# Editing a minibinder against a Flavobacteriaceae DUF1905 protein

The target, a DUF1905 domain-containing protein from Flavobacteriaceae: MKELKTAPFTVTLIDTYNIYIPYNIFRPFADQKMGRVQVEITHENYHLKFYAAVKRDKGSGDFKMMFSKQKQKELQINLGDSFTMQLFEDTSKYGVDVPEELEEVFLTDFEAFTIFETLTKGKQRSIIYGVKRFKTSQQKIDKALILCENLKRRNFDPMKIFKLE

The starting minibinder, 82 residues long: QTEEEIDDKAWKIVLKGAVAIARGYTVELKGNTVYLKDKEGKTEELARLTKDEAKLFKELFFEGFSEEELMELGQEMEDLYQ

Modelled complex:
Amino acid sequence: MKELKTAPFTVTLIDTYNIYIPYNIFRPFADQKMGRVQVEITHENYHLKFYAAVKRDKGSGDFKMMFSKQKQKELQINLGDSFTMQLFEDTSKYGVDVPEELEEVFLTDFEAFTIFETLTKGKQRSIIYGVKRFKTSQQKIDKALILCENLKRRNFDPMKIFKLE
Amino acid sequence: QTEEEIDDKAWKIVLKGAVAIARGYTVELKGNTVYLKDKEGKTEELARLTKDEAKLFKELFFEGFSEEELMELGQEMEDLYQ
């Protein structure tokens, strides 16, 4: 099956923190229940690629995605500016880079990995970010082992999953 | 104060700050106190931290994650607890 992508299209920044994507442009992704995309933006001589979650905007009937101040500055985009955008299918497994230490622990605990795979993508990402906060490989390994124990105990709360009682 | 207690508090406030960024707030650390600032400049206190908690919070929130990572984390946490 060919990977889904849009033709390049023009967007105007009308909101401080969101890009709005026309319904018809995003509909092919939405029809396949793809809530994340790879984004490519070009503005003047500035160019950026990133992954983003896209959600339906109830008010407009279009779709929206977060667009950080950091990215706006990097692209030199201000409110009212127009820029070129193109969307591509997100082929990443979780939409976030997985620490090597967590991958290694999942290789040694297949039961925990299988349970992790049943979680929603959002919960998976939240857990992965939780591991990333630890600085050393030993800390990441230790916390990933605790995470695996909690998964097997069916404790999925990202606030509590890195501690055992 | 244990290292685990410091991590628990700092991480909790990082997550709350991430939710706030996703909602359009600016997050500031002044001394050991974390503040939220809306677009009109109105501030409110999010948390008062110990010295060690504030150091870890600064390392995670302002140095360890990009703004984009924090916004995405905030959106995921908000969706999780709706």
């Amino acid at each position: 099956m060919k990977e889904l992508k849009t033709a390049p299209f023009t967007v105007t920044l009308i909101d401080t923190y969101n890009i709005y994507i026309p319904y018809n442009i995003f509909r092919p992704f939405a029809d396949q229940k793809m809530g994340r995309v790879q984004v490519e933006i070009t503005h003047e001589n500035y160019h950026l690629k990133f992954y983003a979650a896209v959600k339906r905007d109830k008010g407009s009937g279009d779709f929206k995605m977060m667009f950080s101040k950091q990215k706006q500055k990097e692209l030199q985009i201000n409110l009212g500016d127009s820029f070129t955008m193109q969307l591509f299918e997100d082929t990443s497994k979780y939409g976030v880079d997985v620490p090597e230490e967590l991958e290694e622990v999942f290789l040694t605990d297949f039961e925990a990995f299988t349970i992790f795979e049943t979680l929603t993508k959002g919960k998976q990402r939240s857990i992965i970010y939780g591991v990333k906060r630890f600085k050393t490989s030993q800390q990441k390994i230790d916390k990933a082992l605790i995470l695996c124990e909690n998964l097997k105990r069916r404790n999925f709360d990202p606030m509590k999953i890195f501690k055992l009682e | 104060q244990t290292e685990e207690e410091i991590d628990d508090k700092a991480w909790k406030i990082v997550l709350k700050g991430a939710v706030a960024i996703a909602r359009g707030y600016t997050v500031e650390l002044k001394g050991n106190t974390v503040y939220l600032k809306d677009k009109e400049g109105k501030t409110e206190e999010l948390a008062r931290l110990t010295k060690d908690e504030a150091k870890l919070f600064k390392e995670l929130f302002f140095e360890g994650f990009s703004e984009e990572e924090l916004m995405e984390l905030g959106q995921e946490m908000e969706d999780l607890y709706q």

The site centers on a target helix carrying Gly122, Arg125, Ser126, Tyr129, Lys132 and Arg133. Nearby, the target's Arg36, Lys71, Lys135 and Lys163 add positive charge, while its Met66, Phe134, Pro158 and Met159 offer nonpolar surface. The binder meets them mainly with its first and third helices and the end of its second.

Every structure and binding outcome here is computed, and nothing has been measured. Each round edits the best design so far, called the incumbent.

## Round 1: glycine 64 to arginine, glutamate 72 to aspartate

Changing glycine 64 to arginine and glutamate 72 to aspartate gives a better predicted binder. Gly64, at the end of helix 2, had no lasting contact, whereas arginine lies against the target's Lys132 and Lys135 and hydrogen-bonds to its Arg133 backbone.

In helix 3, Asp72 keeps glutamate's salt bridge to target Arg36 and hydrogen bond to Tyr129, giving up Arg125 but settling against the tyrosine. This round cannot divide the credit, and both edits carry forward.

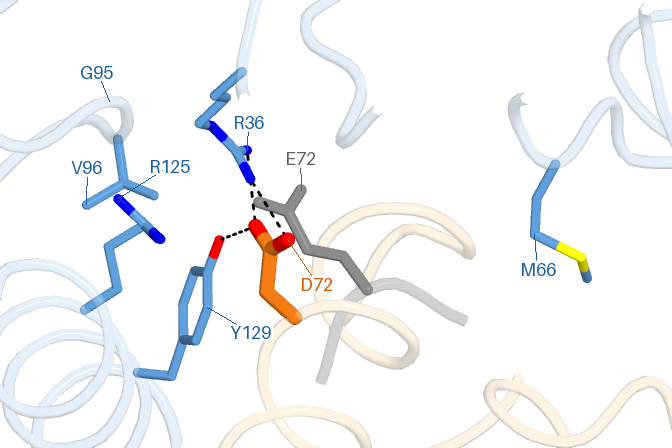
Glutamate 72 (gray) to aspartate (orange), with target residues including Arg36, Arg125 and Tyr129 in blue. Only one of the repeated predictions is pictured each time, with dashes for its possible hydrogen bonds; the text goes by what most predictions agree on, which may be fewer bonds.

## Round 2: aspartate 72 to leucine

Aspartate 72 to leucine is predicted to destabilize the complex. Leucine touches the target's Arg36, Ala52 and Ala53, but a hydrocarbon side chain cannot supply the salt bridge to Arg36 or the hydrogen bond to Tyr129. The new packing apparently fails to repay that loss, and Asp72 stays.

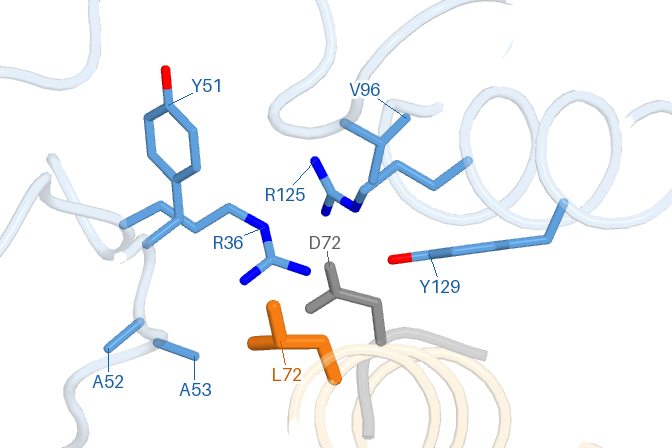
Aspartate 72 to leucine, beside the target's Arg36, Ala52, Ala53 and Tyr129.

## Round 3: glutamate 69 to phenylalanine

With glutamate 69 changed to phenylalanine, the design is a poorer predicted binder. Both side chains reach from helix 3 to the target's Tyr129, but only glutamate pairs with its Lys132. Losing that salt bridge is the likely cost, and the binder's Phe65 and Asp72 also stop packing against Tyr129. The edit is dropped.

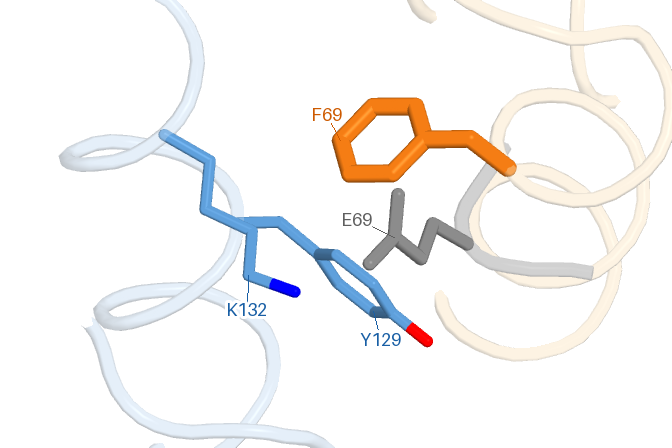
Glutamate 69 to phenylalanine, with the target's Tyr129 and Lys132.

## Round 4: lysine 39 to histidine, leucine 73 to phenylalanine

Lysine 39 to histidine and leucine 73 to phenylalanine are together predicted to be tolerated, with no clear gain. Loop position 39 goes from no persistent contact to merely grazing the target's Tyr17. In helix 3, Phe73 covers the same target residues as leucine, Ser126 and Tyr129, so the larger ring seems to add little. Salt bridges appear elsewhere without lifting the result, and the incumbent stands.

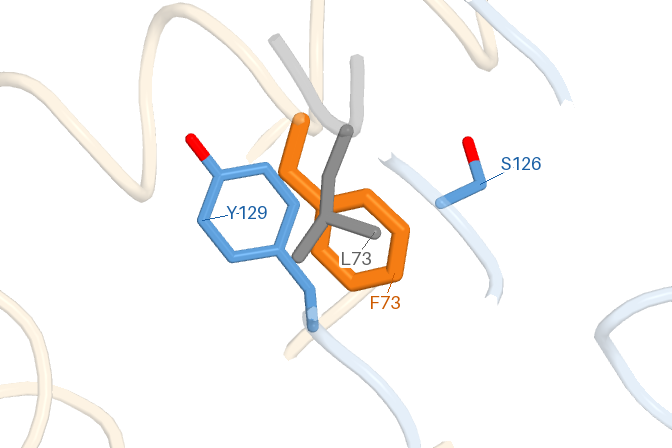
Leucine 73 to phenylalanine, next to the target's Ser126 and Tyr129.

## Round 5: arginine 64 to tyrosine

The arginine 64 to tyrosine variant is expected to be a weaker binder. It also docks differently: where arginine met the target's Lys132, Arg133 and Lys135, tyrosine lies against Arg125 and Tyr129 and hydrogen-bonds with Arg125. Arginine's hold on the target backbone may help set the original orientation, though the shift makes any single contact hard to blame. Arg64 remains.

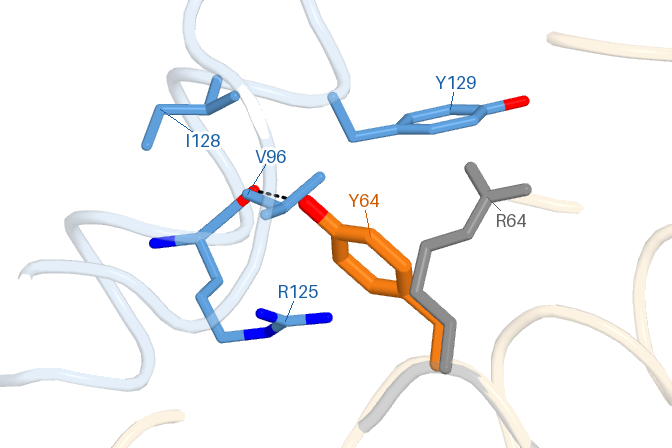
Arginine 64 to tyrosine, with the old binder overlaid on the new pose near the target's Arg125, Ile128 and Tyr129.

## Round 6: glutamine 75 to alanine

Glutamine 75 to alanine leaves predicted binding about the same. This helix 3 glutamine only brushes the target's Lys55, and alanine makes no consistent contact, so there was probably little to lose. The edit is not kept.

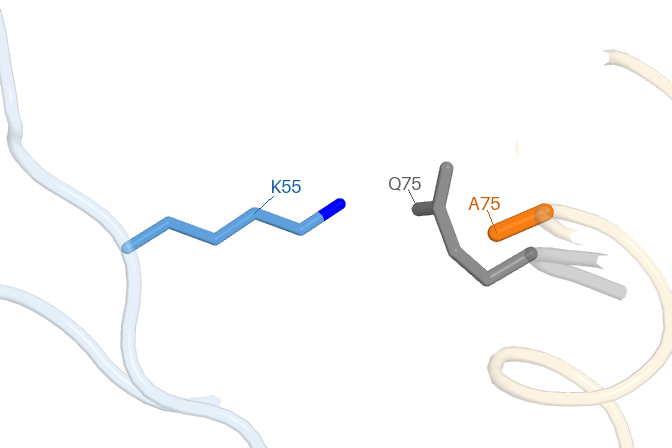
Glutamine 75 to alanine, with the target's Lys55.

## Round 7: glutamate 76 to isoleucine

Glutamate 76 to isoleucine is predicted to stabilize the complex. From helix 3, glutamate rested against the target's Gly122, Lys123 and Ser126 and hydrogen-bonded to the Lys123 backbone. Isoleucine keeps just the Gly122 and Ser126 contacts, while the binder's Asp72 gains a salt bridge to target Arg125.

Glycine leaves an open patch on a helix, and a nonpolar side chain may cover it more cheaply than a carboxylate, which must shed water. Ile76 joins the incumbent.

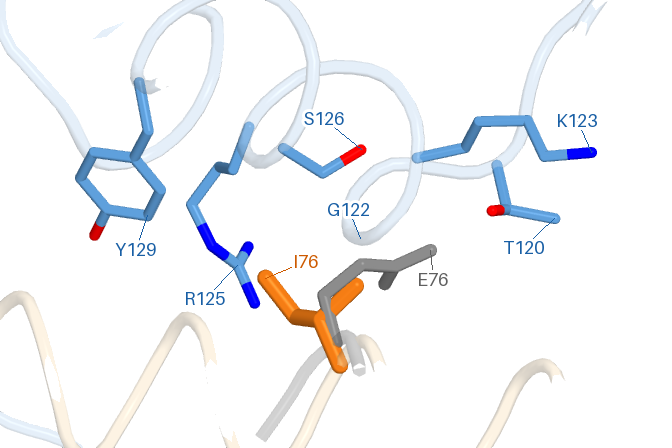
Glutamate 76 to isoleucine, facing the target's Gly122, Lys123 and Ser126.

## Round 8: aspartate 7 to tyrosine

Changing aspartate 7 to tyrosine is predicted to be advantageous. The helix 1 aspartate formed a salt bridge with the target's Arg133. Tyrosine instead lies against Arg133 and Phe134 and hydrogen-bonds to the target's Gln139 and Lys135 backbone. A broad ring with a polar tip plausibly suits this mixed surface better than a charge alone. The binder's Glu3 and Glu4 also engage target Gln139 and Lys163, respectively. Tyr7 carries forward.

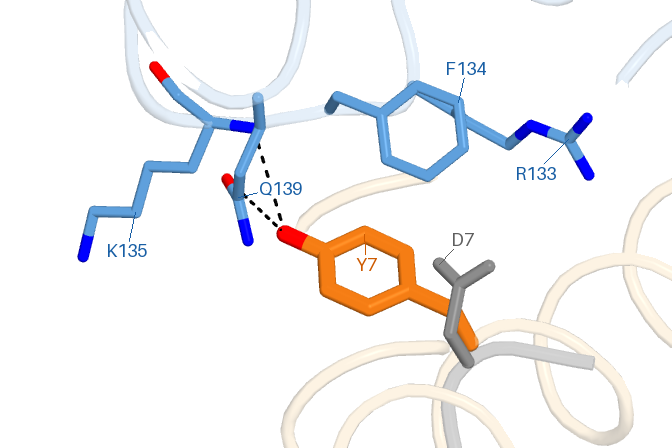
Aspartate 7 to tyrosine, among the target's Arg133, Phe134, Lys135 and Gln139.

## Round 9: glutamate 67 to tyrosine

Glutamate 67 to tyrosine is roughly level with the incumbent by the score. Either residue, early in helix 3, leans on the target's Ser68. The ring finds no further partner, which may explain the indifference, and Glu67 stays.

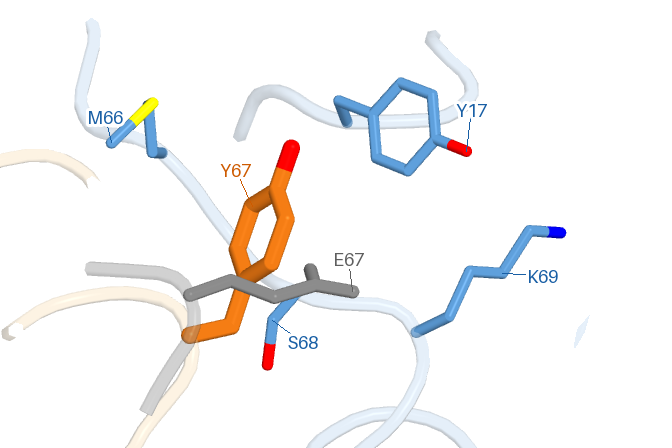
Glutamate 67 to tyrosine, near the target's Tyr17, Met66, Ser68 and Lys69.

## Round 10: glutamate 69 to isoleucine

Glutamate 69 to isoleucine is predicted to be damaging. Contact with the target's Tyr129 survives, but the salt bridge to its Lys132 disappears. An aromatic and a branched aliphatic replacement now share this loss and this outcome, suggesting that the charge matters. The incumbent keeps Glu69.

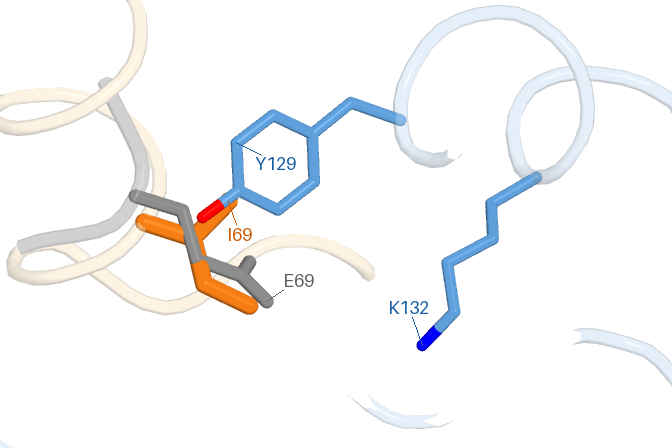
Glutamate 69 to isoleucine, beside the target's Tyr129 and Lys132.

## Round 11: leucine 60 to valine

Leucine 60 to valine is predicted to be tolerated, without benefit. Leucine in helix 2 sits against the target's Arg133, which the shorter valine scarcely reaches. The binder's Tyr7 also loses its packing there, while Arg64 gains some, perhaps compensating. Leu60 is retained.

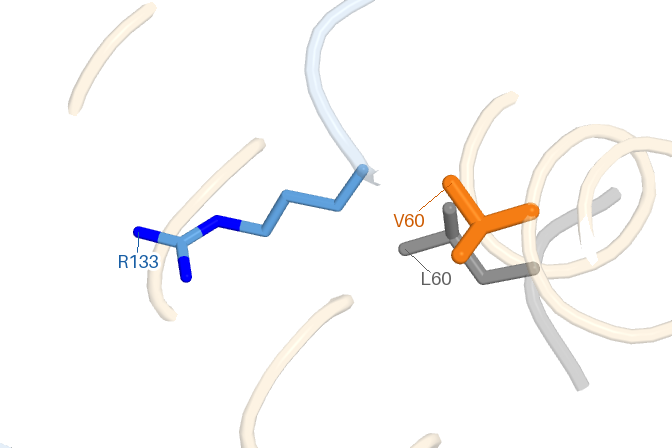
Leucine 60 to valine, with the target's Arg133.

## Round 12: aspartate 72 to glutamate

Changing aspartate 72 to glutamate, the starting residue, makes the design inferior by the score. In the current incumbent, aspartate pairs with target Arg125 and both hydrogen-bonds to and rests against Tyr129. Glutamate keeps those polar contacts and adds a salt bridge to target Arg36, but loses the tyrosine packing.

The shorter acid's fit seems to matter more than the added bridge. This isolates one of the round 1 edits and supports Asp72, at least in the present background, so it stays.

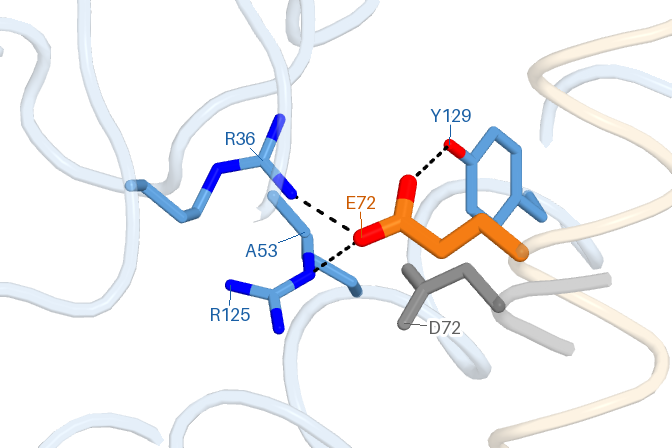
Aspartate 72 to glutamate, among the target's Arg36, Arg125 and Tyr129.

## Round 13: tryptophan 11 to aspartate, aspartate 72 to isoleucine

Combining tryptophan 11 to aspartate with aspartate 72 to isoleucine gives a far poorer predicted binder. The variant cannot be placed reliably on the target, so only the old contacts offer clues. Trp11 in helix 1 covered the target's Tyr129, Gly130 and Arg133, and Asp72 held its Arg125 and Tyr129. Removing both plausibly undermines the center of the interface, but each edit's share is unknown. Neither is kept.

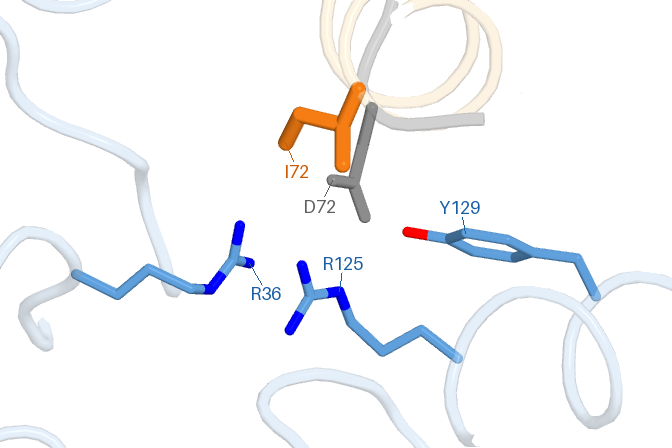
Aspartate 72 to isoleucine, with the variant superimposed on the earlier pose beside the target's Arg36, Arg125 and Tyr129.

## Round 14: glutamate 4 to aspartate, glutamate 67 to glutamine

Glutamate 4 to aspartate with glutamate 67 to glutamine is predicted to be about neutral. The helix 1 acid moves its salt bridge from target Lys163 to Lys143, and position 67 trades target Ser68 for Met66. These look like even exchanges, although opposing effects could also cancel. The incumbent is unchanged.

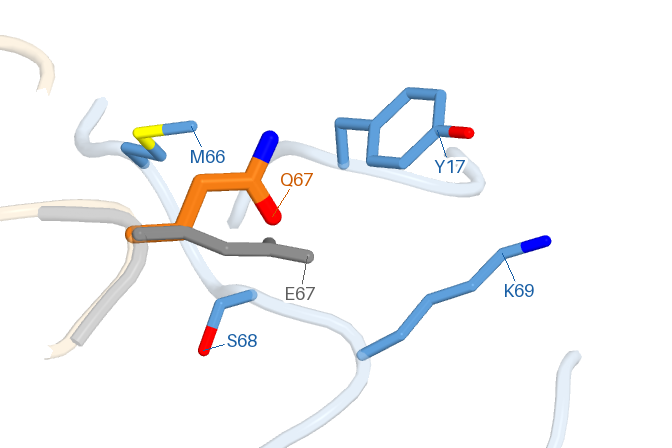
Glutamate 67 to glutamine, with target residues including Met66 and Ser68.

## Round 15: leucine 73 to isoleucine

The leucine 73 to isoleucine variant is expected to bind about as well as the incumbent. Isoleucine still touches the target's Tyr129 but loses its Ser126. The binder's Ile76 now reaches Tyr129 too, one of several nearby adjustments that may offset the loss. Leu73 stays.

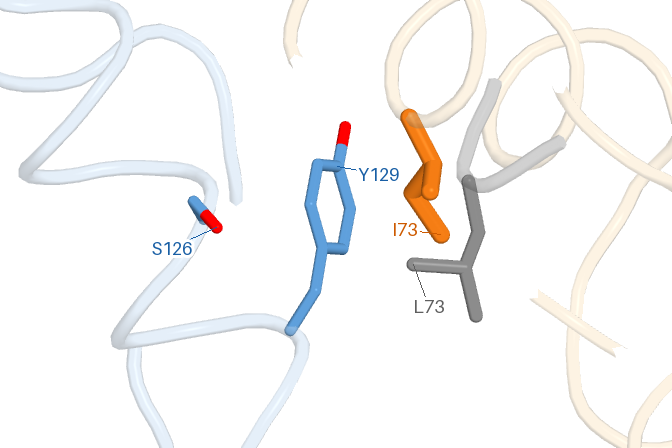
Leucine 73 to isoleucine, alongside the target's Ser126 and Tyr129.

## The resulting design

The best design is the incumbent from round 8: QTEEEIYDKAWKIVLKGAVAIARGYTVELKGNTVYLKDKEGKTEELARLTKDEAKLFKELFFERFSEEELMDLGQIMEDLYQ

It carries aspartate 7 to tyrosine, glycine 64 to arginine, glutamate 72 to aspartate and glutamate 76 to isoleucine. It is a far better predicted binder than the start, with a confidently modelled interface.

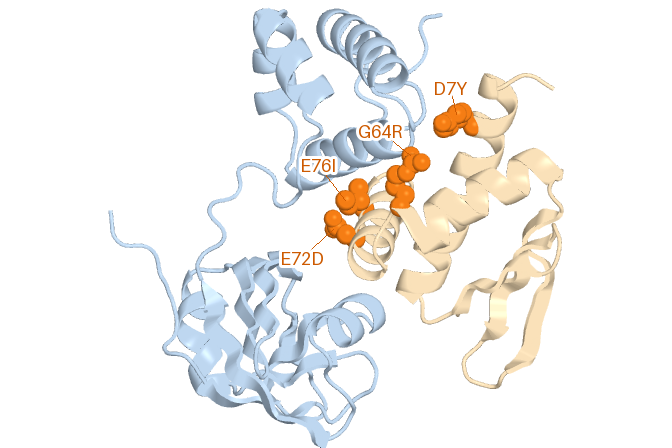
The final complex, with the target pale blue, the binder pale orange and side chains that differ from the start as orange spheres.

## What this target wants

The predictions favor a binder that covers the target helix around Tyr129 and Arg133. On helix 1, that means tyrosine at 7 for packing and hydrogen bonds, and probably tryptophan at 11, though it was never edited alone. At 64, arginine reaching the target backbone is preferred to tyrosine. On helix 3, the favored residues are glutamate at 69 opposite target Lys132, the short aspartate at 72 beside target Arg125 and Tyr129, and nonpolar isoleucine at 76 over target Gly122.

Binder positions 60 and 73 accept the other hydrophobic residues tried, and the edits at 4, 39, 67 and 75 make little difference. The predictions argue against hydrophobic replacements at 69 or 72, and against lengthening the acid at 72. Nor do they reward acids everywhere on this positively charged site: at 7 and 76, an uncharged side chain that fits the local surface is expected to bind better.